Designing a small helical binder for a bacterial acyloxyacyl hydrolase

The chemical problem at this site is one of mixed character. On the target, an acyloxyacyl hydrolase from Nitrospiria (possibly one domain of it), the surface is mostly beta strand, with aliphatic and aromatic side chains lying among charged ones. A 63-residue minibinder has to cover the greasy parts without leaving polar groups stranded. All structures and changes in binding here come from computation, not experiment.

Target: MMVFQGPGHTKEIELISIGTRVGINSETLGIPPTEKEDFEQYDVFAVIGLPWSWEFPSGWEIRWRLNATAGALRAAGDTGFITELSPGLSFTKPSWNLTFDLGGGWAYLSDYKFGKQDIGGPFQIIGHGGLTYHLPWHVSIGWRFHHMSDATIYGTDNRGVDLHMLELSYRF

Starting binder: SYEDDRLSPSERREYIRRFFELLPENLEPSDISSDPGGPAGTGMAAVTRAALQLAAERLREAA

Folding the sequences together gives this model.
């Protein structure tokens, strides 16, 4: 590891933001089969900045980050606990007040059977992408598409959960 | 805007400390429930309130 002068820097691990999310099933075109229940997710999240980042002359900043969440997943009158951990990359254009990010990782569920839908088991794989607009006063709002499935860990017949999420966060 | 909101490292540590001071100190593990008002719902409310309080402080400092 070396300290450098240049567009890329090794930054300290730091808490970037903390926020809340609400999500509901995405509507699909029936390809592949849709969820069998109406899912909702309510959670809190923290975004931790990792050391590796790059700044470009165009104004774009790219950074590795780690997302952690804890919350509730609900369907069919039942509520289960969900926690998630996912590394990802953020792409920020500060002059546009905009961040795009992509991430993937893991979720743990206390409950994975909700009415007619069996998600398969407590350990799940997640993938997500989001768009965040930065407001004054250290507040940000965002939209996220969030995919969760067992990636056939628990069999081939289980159906995952796709959510559209709205986010509100405070930037440090 | 984003550029105007950037904090120095010492300011960031201070606002992180203040954020966590605004959160409730205790959530009982036995209060985990299947209801929307369980620990996750309580956490959402607390985080939102803390964020808005810190945002208000930032606005007053900018005036």

Each mutant is compared with the reference, the best design so far, and its edits are dropped unless it becomes the new reference. Edited residues are the binder's, and the residues they touch are the target's.

The first mutant combines Arg6Glu, Phe19Val and Val47Ile. Arg6, in the N-terminal loop, forms a salt bridge with target Glu61; Phe19, in helix 1, rests on Ile18 and Phe172; and Val47, in helix 3, covers Gly19, Thr20 and Val44. It ranks far lower, with no reliable pose. Charge repulsion and lost aromatic packing are both plausible causes, but the edits cannot be separated.

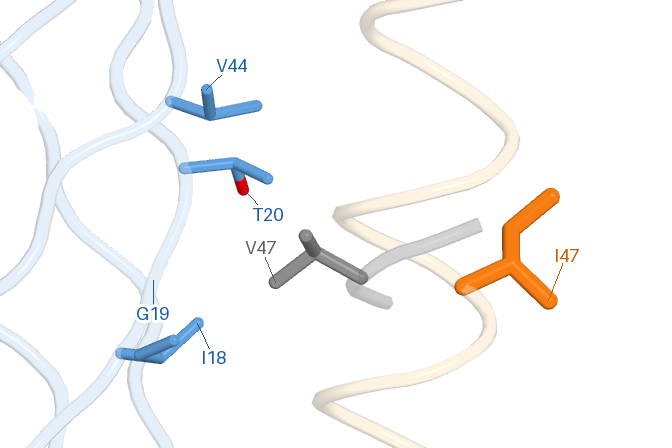
Val47Ile overlaid on the reference pose near target Ile18, Gly19, Thr20 and Val44, with the old side chain gray, the new one orange and the target blue. These views use one predicted model apiece and draw its polar contacts as dashes; the text counts only contacts that most of the models share.

Val47Ser changes only that helix 3 residue over target Gly19, Thr20 and Val44. The edit is computed to be strongly unfavorable, and the binder finds no convincing placement. Serine is smaller and polar, so I infer that this position needs nonpolar bulk.

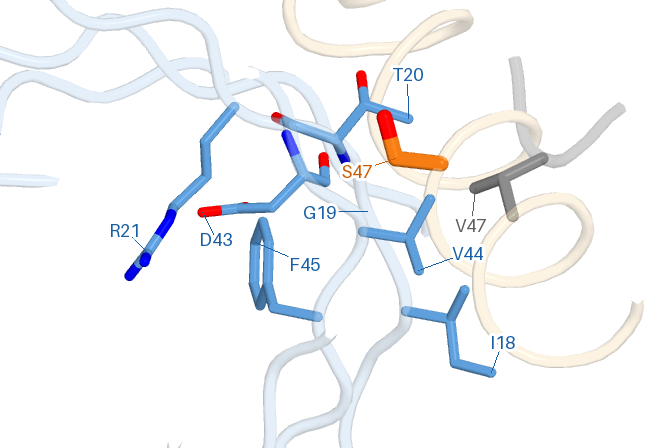
Val47Ser overlaid on the reference pose, near target Gly19, Thr20 and Val44.

Next come Arg6Tyr, Ile16Lys and Asp35Glu. Arg6 pairs with target Glu61, Ile16 in helix 1 lies against Leu15 and Phe172, and the loop residue Asp35 grazes Thr79. This mutant ranks lower. Lys16 keeps both neighbors and hydrogen bonds to the Leu15 backbone, and Glu35 settles on Thr79. But Tyr6 has no lasting partner, and binder Arg12 loses its hydrogen bond to the Phe172 backbone. Those losses may outweigh the gains.

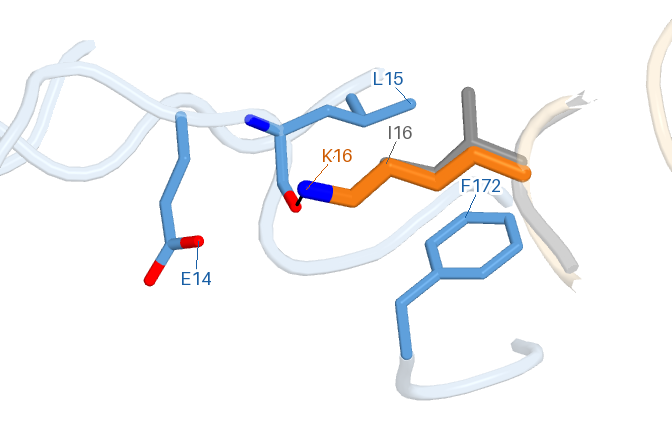
Ile16Lys beside target Glu14, Leu15 and Phe172.

Asp5Gln, Leu54Gln and Leu59Tyr alter both ends of the binder. Asp5 hydrogen bonds to the backbone of target Trp137 and His138 and pairs with Arg171, while Leu54 and Leu59 in helix 3 touch Tyr170 and Trp137, respectively. By the model, the mutant is far less likely to bind, and its position is uncertain. Removing a carboxylate and making a greasy contact polar could each be costly.

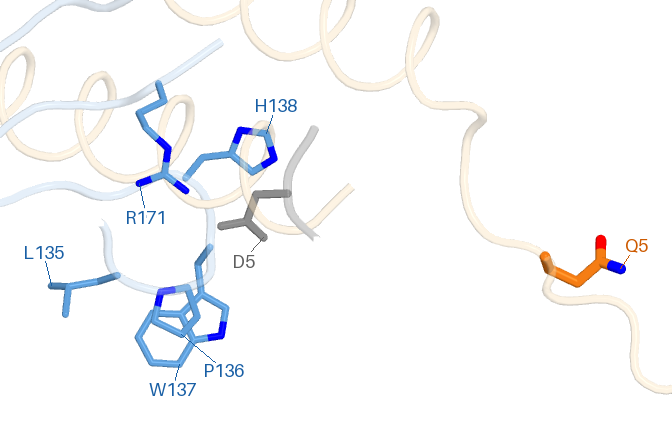
Asp5Gln overlaid on the reference pose, near target Trp137, His138 and Arg171.

Another mutant carries Asp5Glu, Tyr15His and Gly37Glu. Asp5 holds the target's Trp137 loop and Arg171, Tyr15 in helix 1 only brushes Tyr170 and Phe172, and Gly37 in helix 3 has no steady partner. The set is predicted to stabilize the complex and becomes the reference. Glu5 preserves the aspartate's bonds and also reaches Pro136. His15 fits against His138 and Phe172 and hydrogen bonds to Tyr170. Glu37 makes no stable contact, while binder Thr48 gains a hydrogen bond to target Thr20. The longer acid and smaller ring may both fit better, though neither is tested alone.

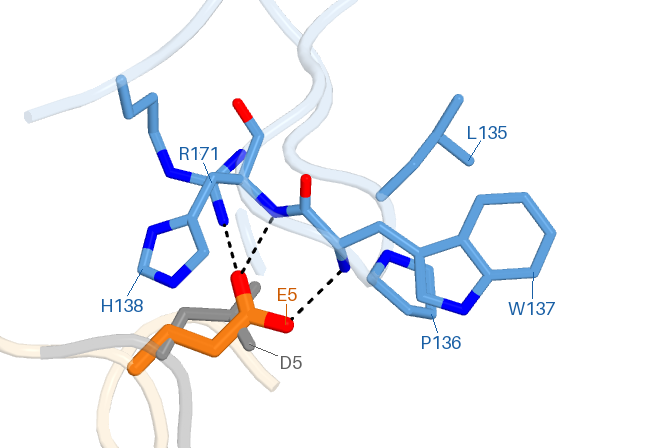
Asp5Glu beside target Pro136, Trp137, His138 and Arg171.

Gly43Val, Met44Ala and Ala50Leu redistribute bulk along helix 3. Gly43 skims target Val44, Met44 lies on Thr20 and Tyr42, and Ala50 has no regular contact. The result ranks far lower and yields no trustworthy pose. In this background, the added bulk apparently cannot make up for losing the methionine's packing.

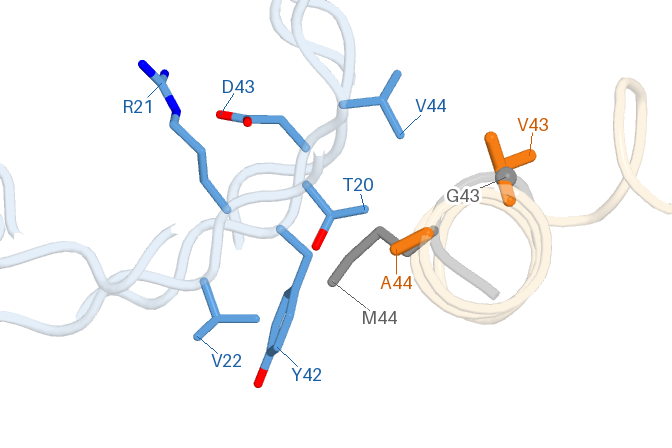
Met44Ala and Gly43Val, with target Thr20, Tyr42, Asp43 and Val44.

Ala40Ser adds a hydroxyl at a helix 3 position with no steady target contact. The ranking is essentially unchanged, and the reference stays. Serine finds no partner either, which probably explains the indifference.

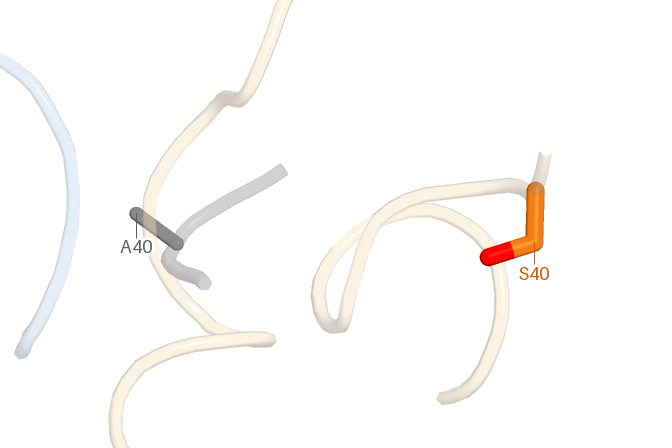
Ala40Ser, with the old binder laid onto the new pose and no target residue close enough to draw.

Tyr2Glu, Arg6Glu and Phe20Ile follow. Tyr2, in the N-terminal loop, nestles among target Thr92, Pro94, Asn97, His134 and Arg171; Arg6 pairs with Glu61; and Phe20 in helix 1 touches Ile18. Together they are predicted to destabilize the complex severely, leaving no dependable pose. Binder Glu3 already sits near Glu61, so more acid here may be repulsive, and two aromatic rings are lost as well.

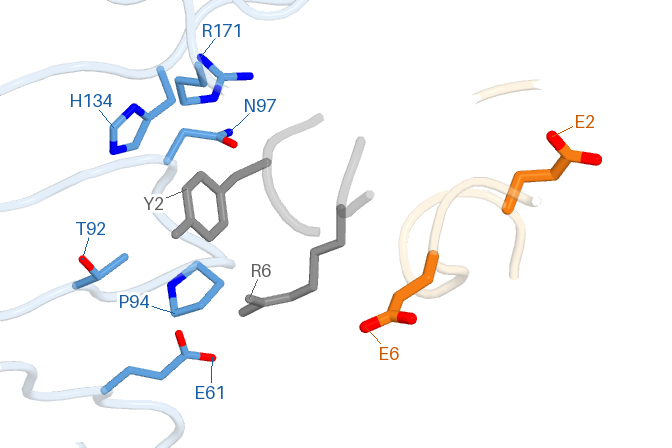
Tyr2Glu and Arg6Glu overlaid on the reference pose, near target Glu61, Pro94, His134 and Arg171.

Pro39Leu replaces a proline early in helix 3 that has no consistent contact with the target. It is computed to be strongly favorable and becomes the reference. Leu39 packs against Phe81, and binder Pro36 now meets Thr79, Gly80 and Phe81, although the Thr48 hydrogen bond goes. Leucine probably helps by extending the nonpolar contact, and restoring a backbone NH may also steady the helix.

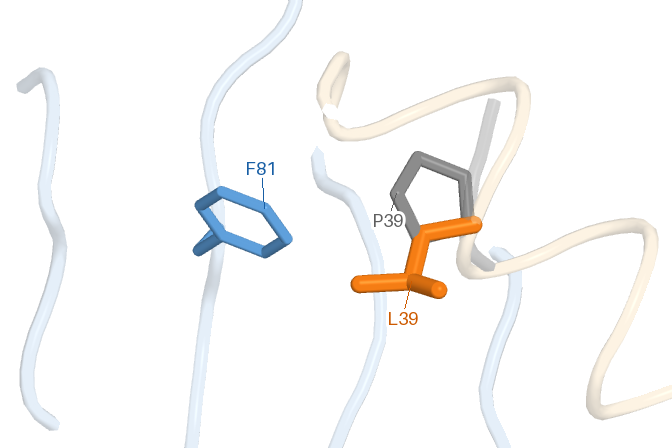
Pro39Leu beside target Phe81.

Gly43Val, Met44Ala and Ala50Leu now return on the Leu39 background. Gly43 again skims target Val44, Met44 lies on Thr20, Tyr42 and Asp43, and Ala50 is unengaged. This time the mutant ranks higher and takes over as the reference. Val43 covers Gly19, Thr20 and Val44, Ala44 makes only glancing contact, and Leu50 reaches Tyr170. Binder Phe19 also gains Tyr170, and Ile32 in helix 2 gains Ala70 and Gly71. The two backgrounds differ only at position 39, so Leu39 presumably lets helix 3 sit where the new side chains fit.

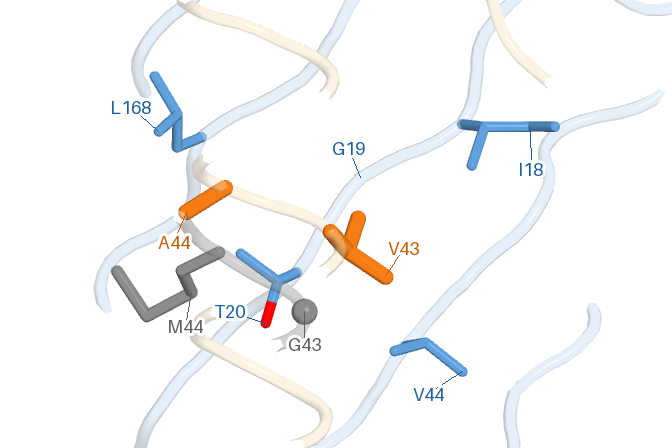
Met44Ala and Gly43Val near target Gly19, Thr20, Val44 and Leu168, with the old binder laid onto the new pose.

Ser1Gln comes with two reversions, Leu39Pro and Ala44Met. Ser1 touches target Pro136 and makes a backbone hydrogen bond to Asn97, Leu39 now rests on Val44, and Ala44 grazes Thr20 and Leu168. The model makes this mutant much less likely to bind. The pose shifts, Gln1 hardly reaches Asn97, and Pro39 is disengaged. Met44 regains its old partners, but binder Ile32 loses Ala70, Gly71 and Phe81. This fits a supporting role for Leu39, though the other edits may contribute.

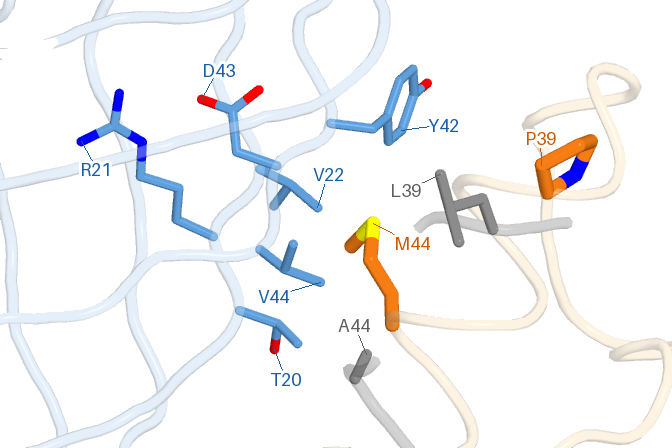
Ala44Met and Leu39Pro with target Thr20, Tyr42, Asp43 and Val44, the old binder laid onto the new pose.

Ala40Ser, Val47Ile and Thr48Val all lie in helix 3. Ala40 brushes target Thr20, Val47 has by now moved onto Val139, Leu168, Ser169 and Tyr170, and Thr48 has no steady partner. The combination is computed to be about neutral and is not kept. Ser40 hydrogen bonds to Thr20 without evident benefit, Ile47 retains the valine's neighbors, and Val48 stays unengaged. In this pose, position 47 seems to accept either branched hydrophobe.

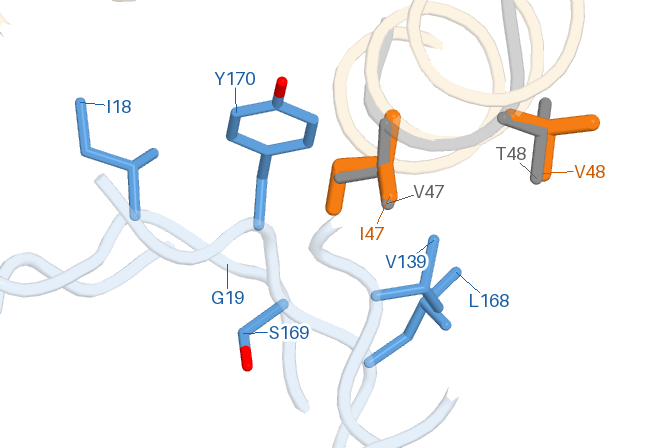
Val47Ile and Thr48Val near target Val139, Leu168, Ser169 and Tyr170.

Then come Tyr2Glu, His15Phe and Ala51Phe. Tyr2 sits among target Thr92, Pro94, His134 and Arg171; His15 touches His138 and Phe172 and bonds to Tyr170; and Ala51 in helix 3 lightly contacts Trp137, Val139 and Tyr170. The mutant ranks far lower, with no credible pose. Besides losing the tyrosine ring and the histidine's hydrogen bond, it may crowd the interface at position 51.

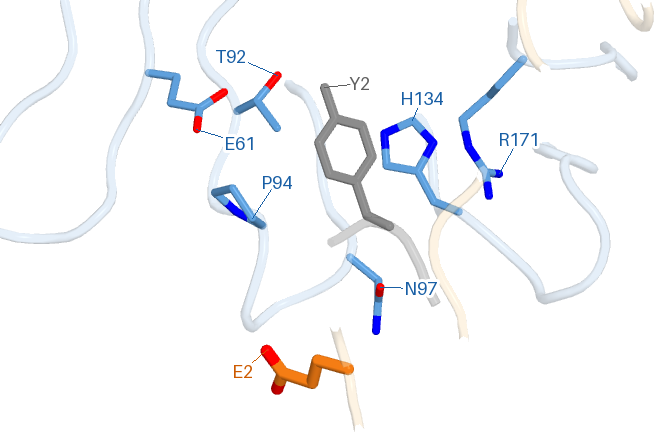
Tyr2Glu overlaid on the reference pose, among target Thr92, Pro94, Asn97, His134 and Arg171.

Arg12Ala, His15Phe and Pro36Phe span helices 1 and 3. Arg12 forms a salt bridge with target Glu14 and hydrogen bonds to the Phe172 backbone, His15 bonds to Tyr170, and Pro36 rests on Tyr42 and Ala72. Strong destabilization is predicted, and the binder cannot be placed reliably. Neither Ala12 nor Phe15 can supply those polar bonds, a likely cost, though the bulk of Phe36 could also matter.

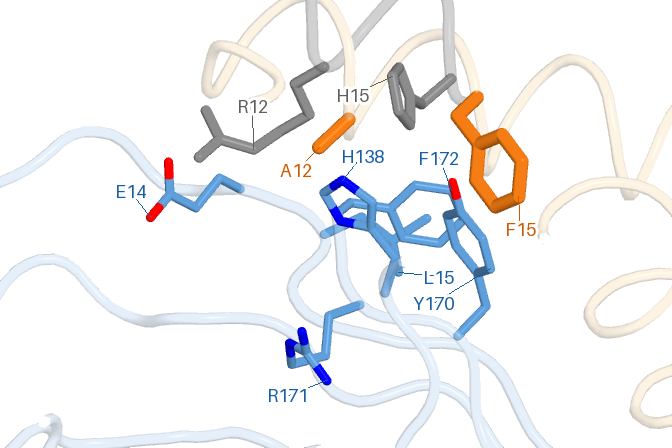
Arg12Ala and His15Phe overlaid on the reference pose, near target Glu14, His138, Tyr170 and Phe172.

Phe19Leu, Ile32Thr and Glu37Pro touch each of the helices. Phe19 spans target Ile18, Tyr170 and Phe172; Ile32 covers Ala70, Gly71 and Phe81; and Glu37 now lies on Tyr42 and pairs with Arg74. These edits are computed to be very unfavorable. Leu19 no longer reaches Tyr170, Thr32 disengages, and Pro37 keeps Tyr42 but cannot form the salt bridge. Binder Val47 also slips off Val139 and Leu168. The penalty is probably spread over several of these losses.

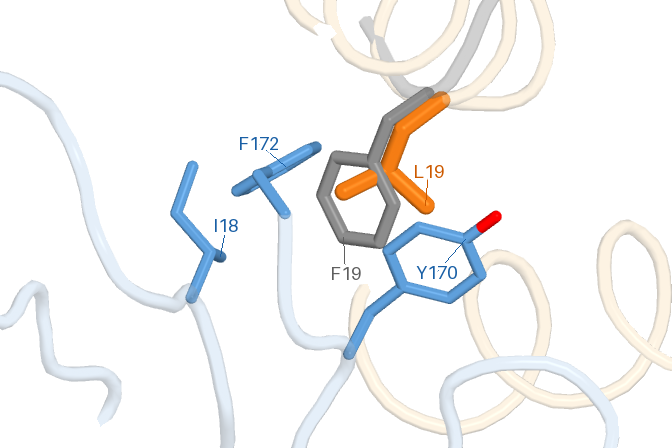
Phe19Leu beside target Ile18, Tyr170 and Phe172.

Tyr2Leu alone changes the ring held by target Thr92, Pro94, His134 and Arg171. It ranks much lower. Leu2 keeps most of those neighbors and the backbone bond to Asn97, but loses Thr92. The pose shifts, and binder Leu7 and His15 come off Phe172. Hydrophobicity is apparently not enough here; the long, flat tyrosine seems to set the position of the surrounding interface.

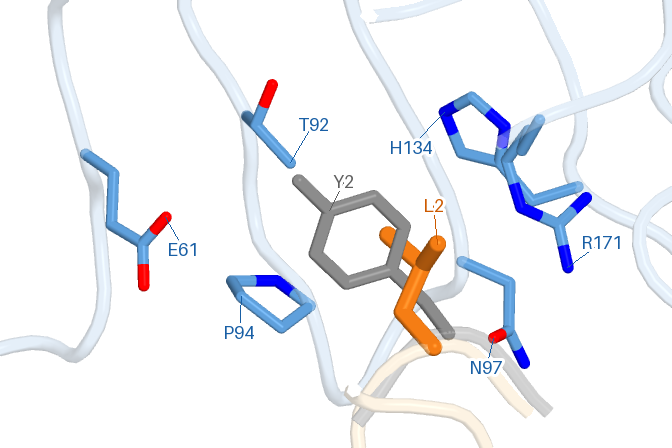
Tyr2Leu among target Thr92, Pro94, Asn97, His134 and Arg171.

Arg6Pro, Arg12Met and Val43Ile replace the partners of target Glu61 and Glu14 and enlarge the valine over Gly19, Thr20 and Val44. Binding is far less likely by the model, and no clear pose emerges. The loss of both salt bridges is a reasonable explanation, although proline may distort the loop and isoleucine may fit poorly.

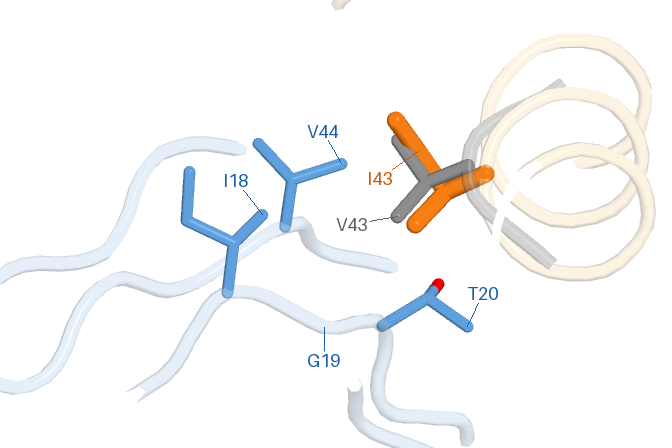
Val43Ile near target Ile18, Gly19, Thr20 and Val44.

The best design overall carries Asp5Glu, Tyr15His, Gly37Glu, Pro39Leu, Gly43Val, Met44Ala and Ala50Leu. It ranks far higher than the start, and its interface is predicted with confidence.

Final binder: SYEDERLSPSERREHIRRFFELLPENLEPSDISSDPEGLAGTVAAAVTRLALQLAAERLREAA

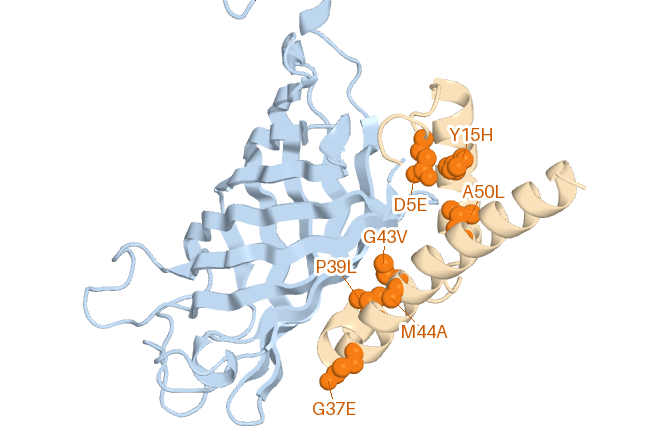
The final complex, with the target pale blue, the binder pale orange and the side chains that differ from the start as orange spheres.

The predictions favor a binder that joins polar anchors to a broad nonpolar face. Single edits give the firmest evidence: tyrosine at binder position 2 against target Pro94 and His134, leucine at 39, and a branched hydrophobe rather than serine at 47. Combined edits suggest an acid at 5 for target Arg171 and the Trp137 loop, arginines at 6 and 12 for Glu61 and Glu14, and histidine at 15 for Tyr170. They also support keeping Phe19, Ile32 and Glu37 on the binder.

Along helix 3, the predictions favor Val43, Ala44 and Leu50 as a set, but only with Leu39 present, while positions 40 and 48 appear tolerant of small changes. The things to avoid are stripping the salt bridges, adding acid near target Glu61, and making the nonpolar contacts polar.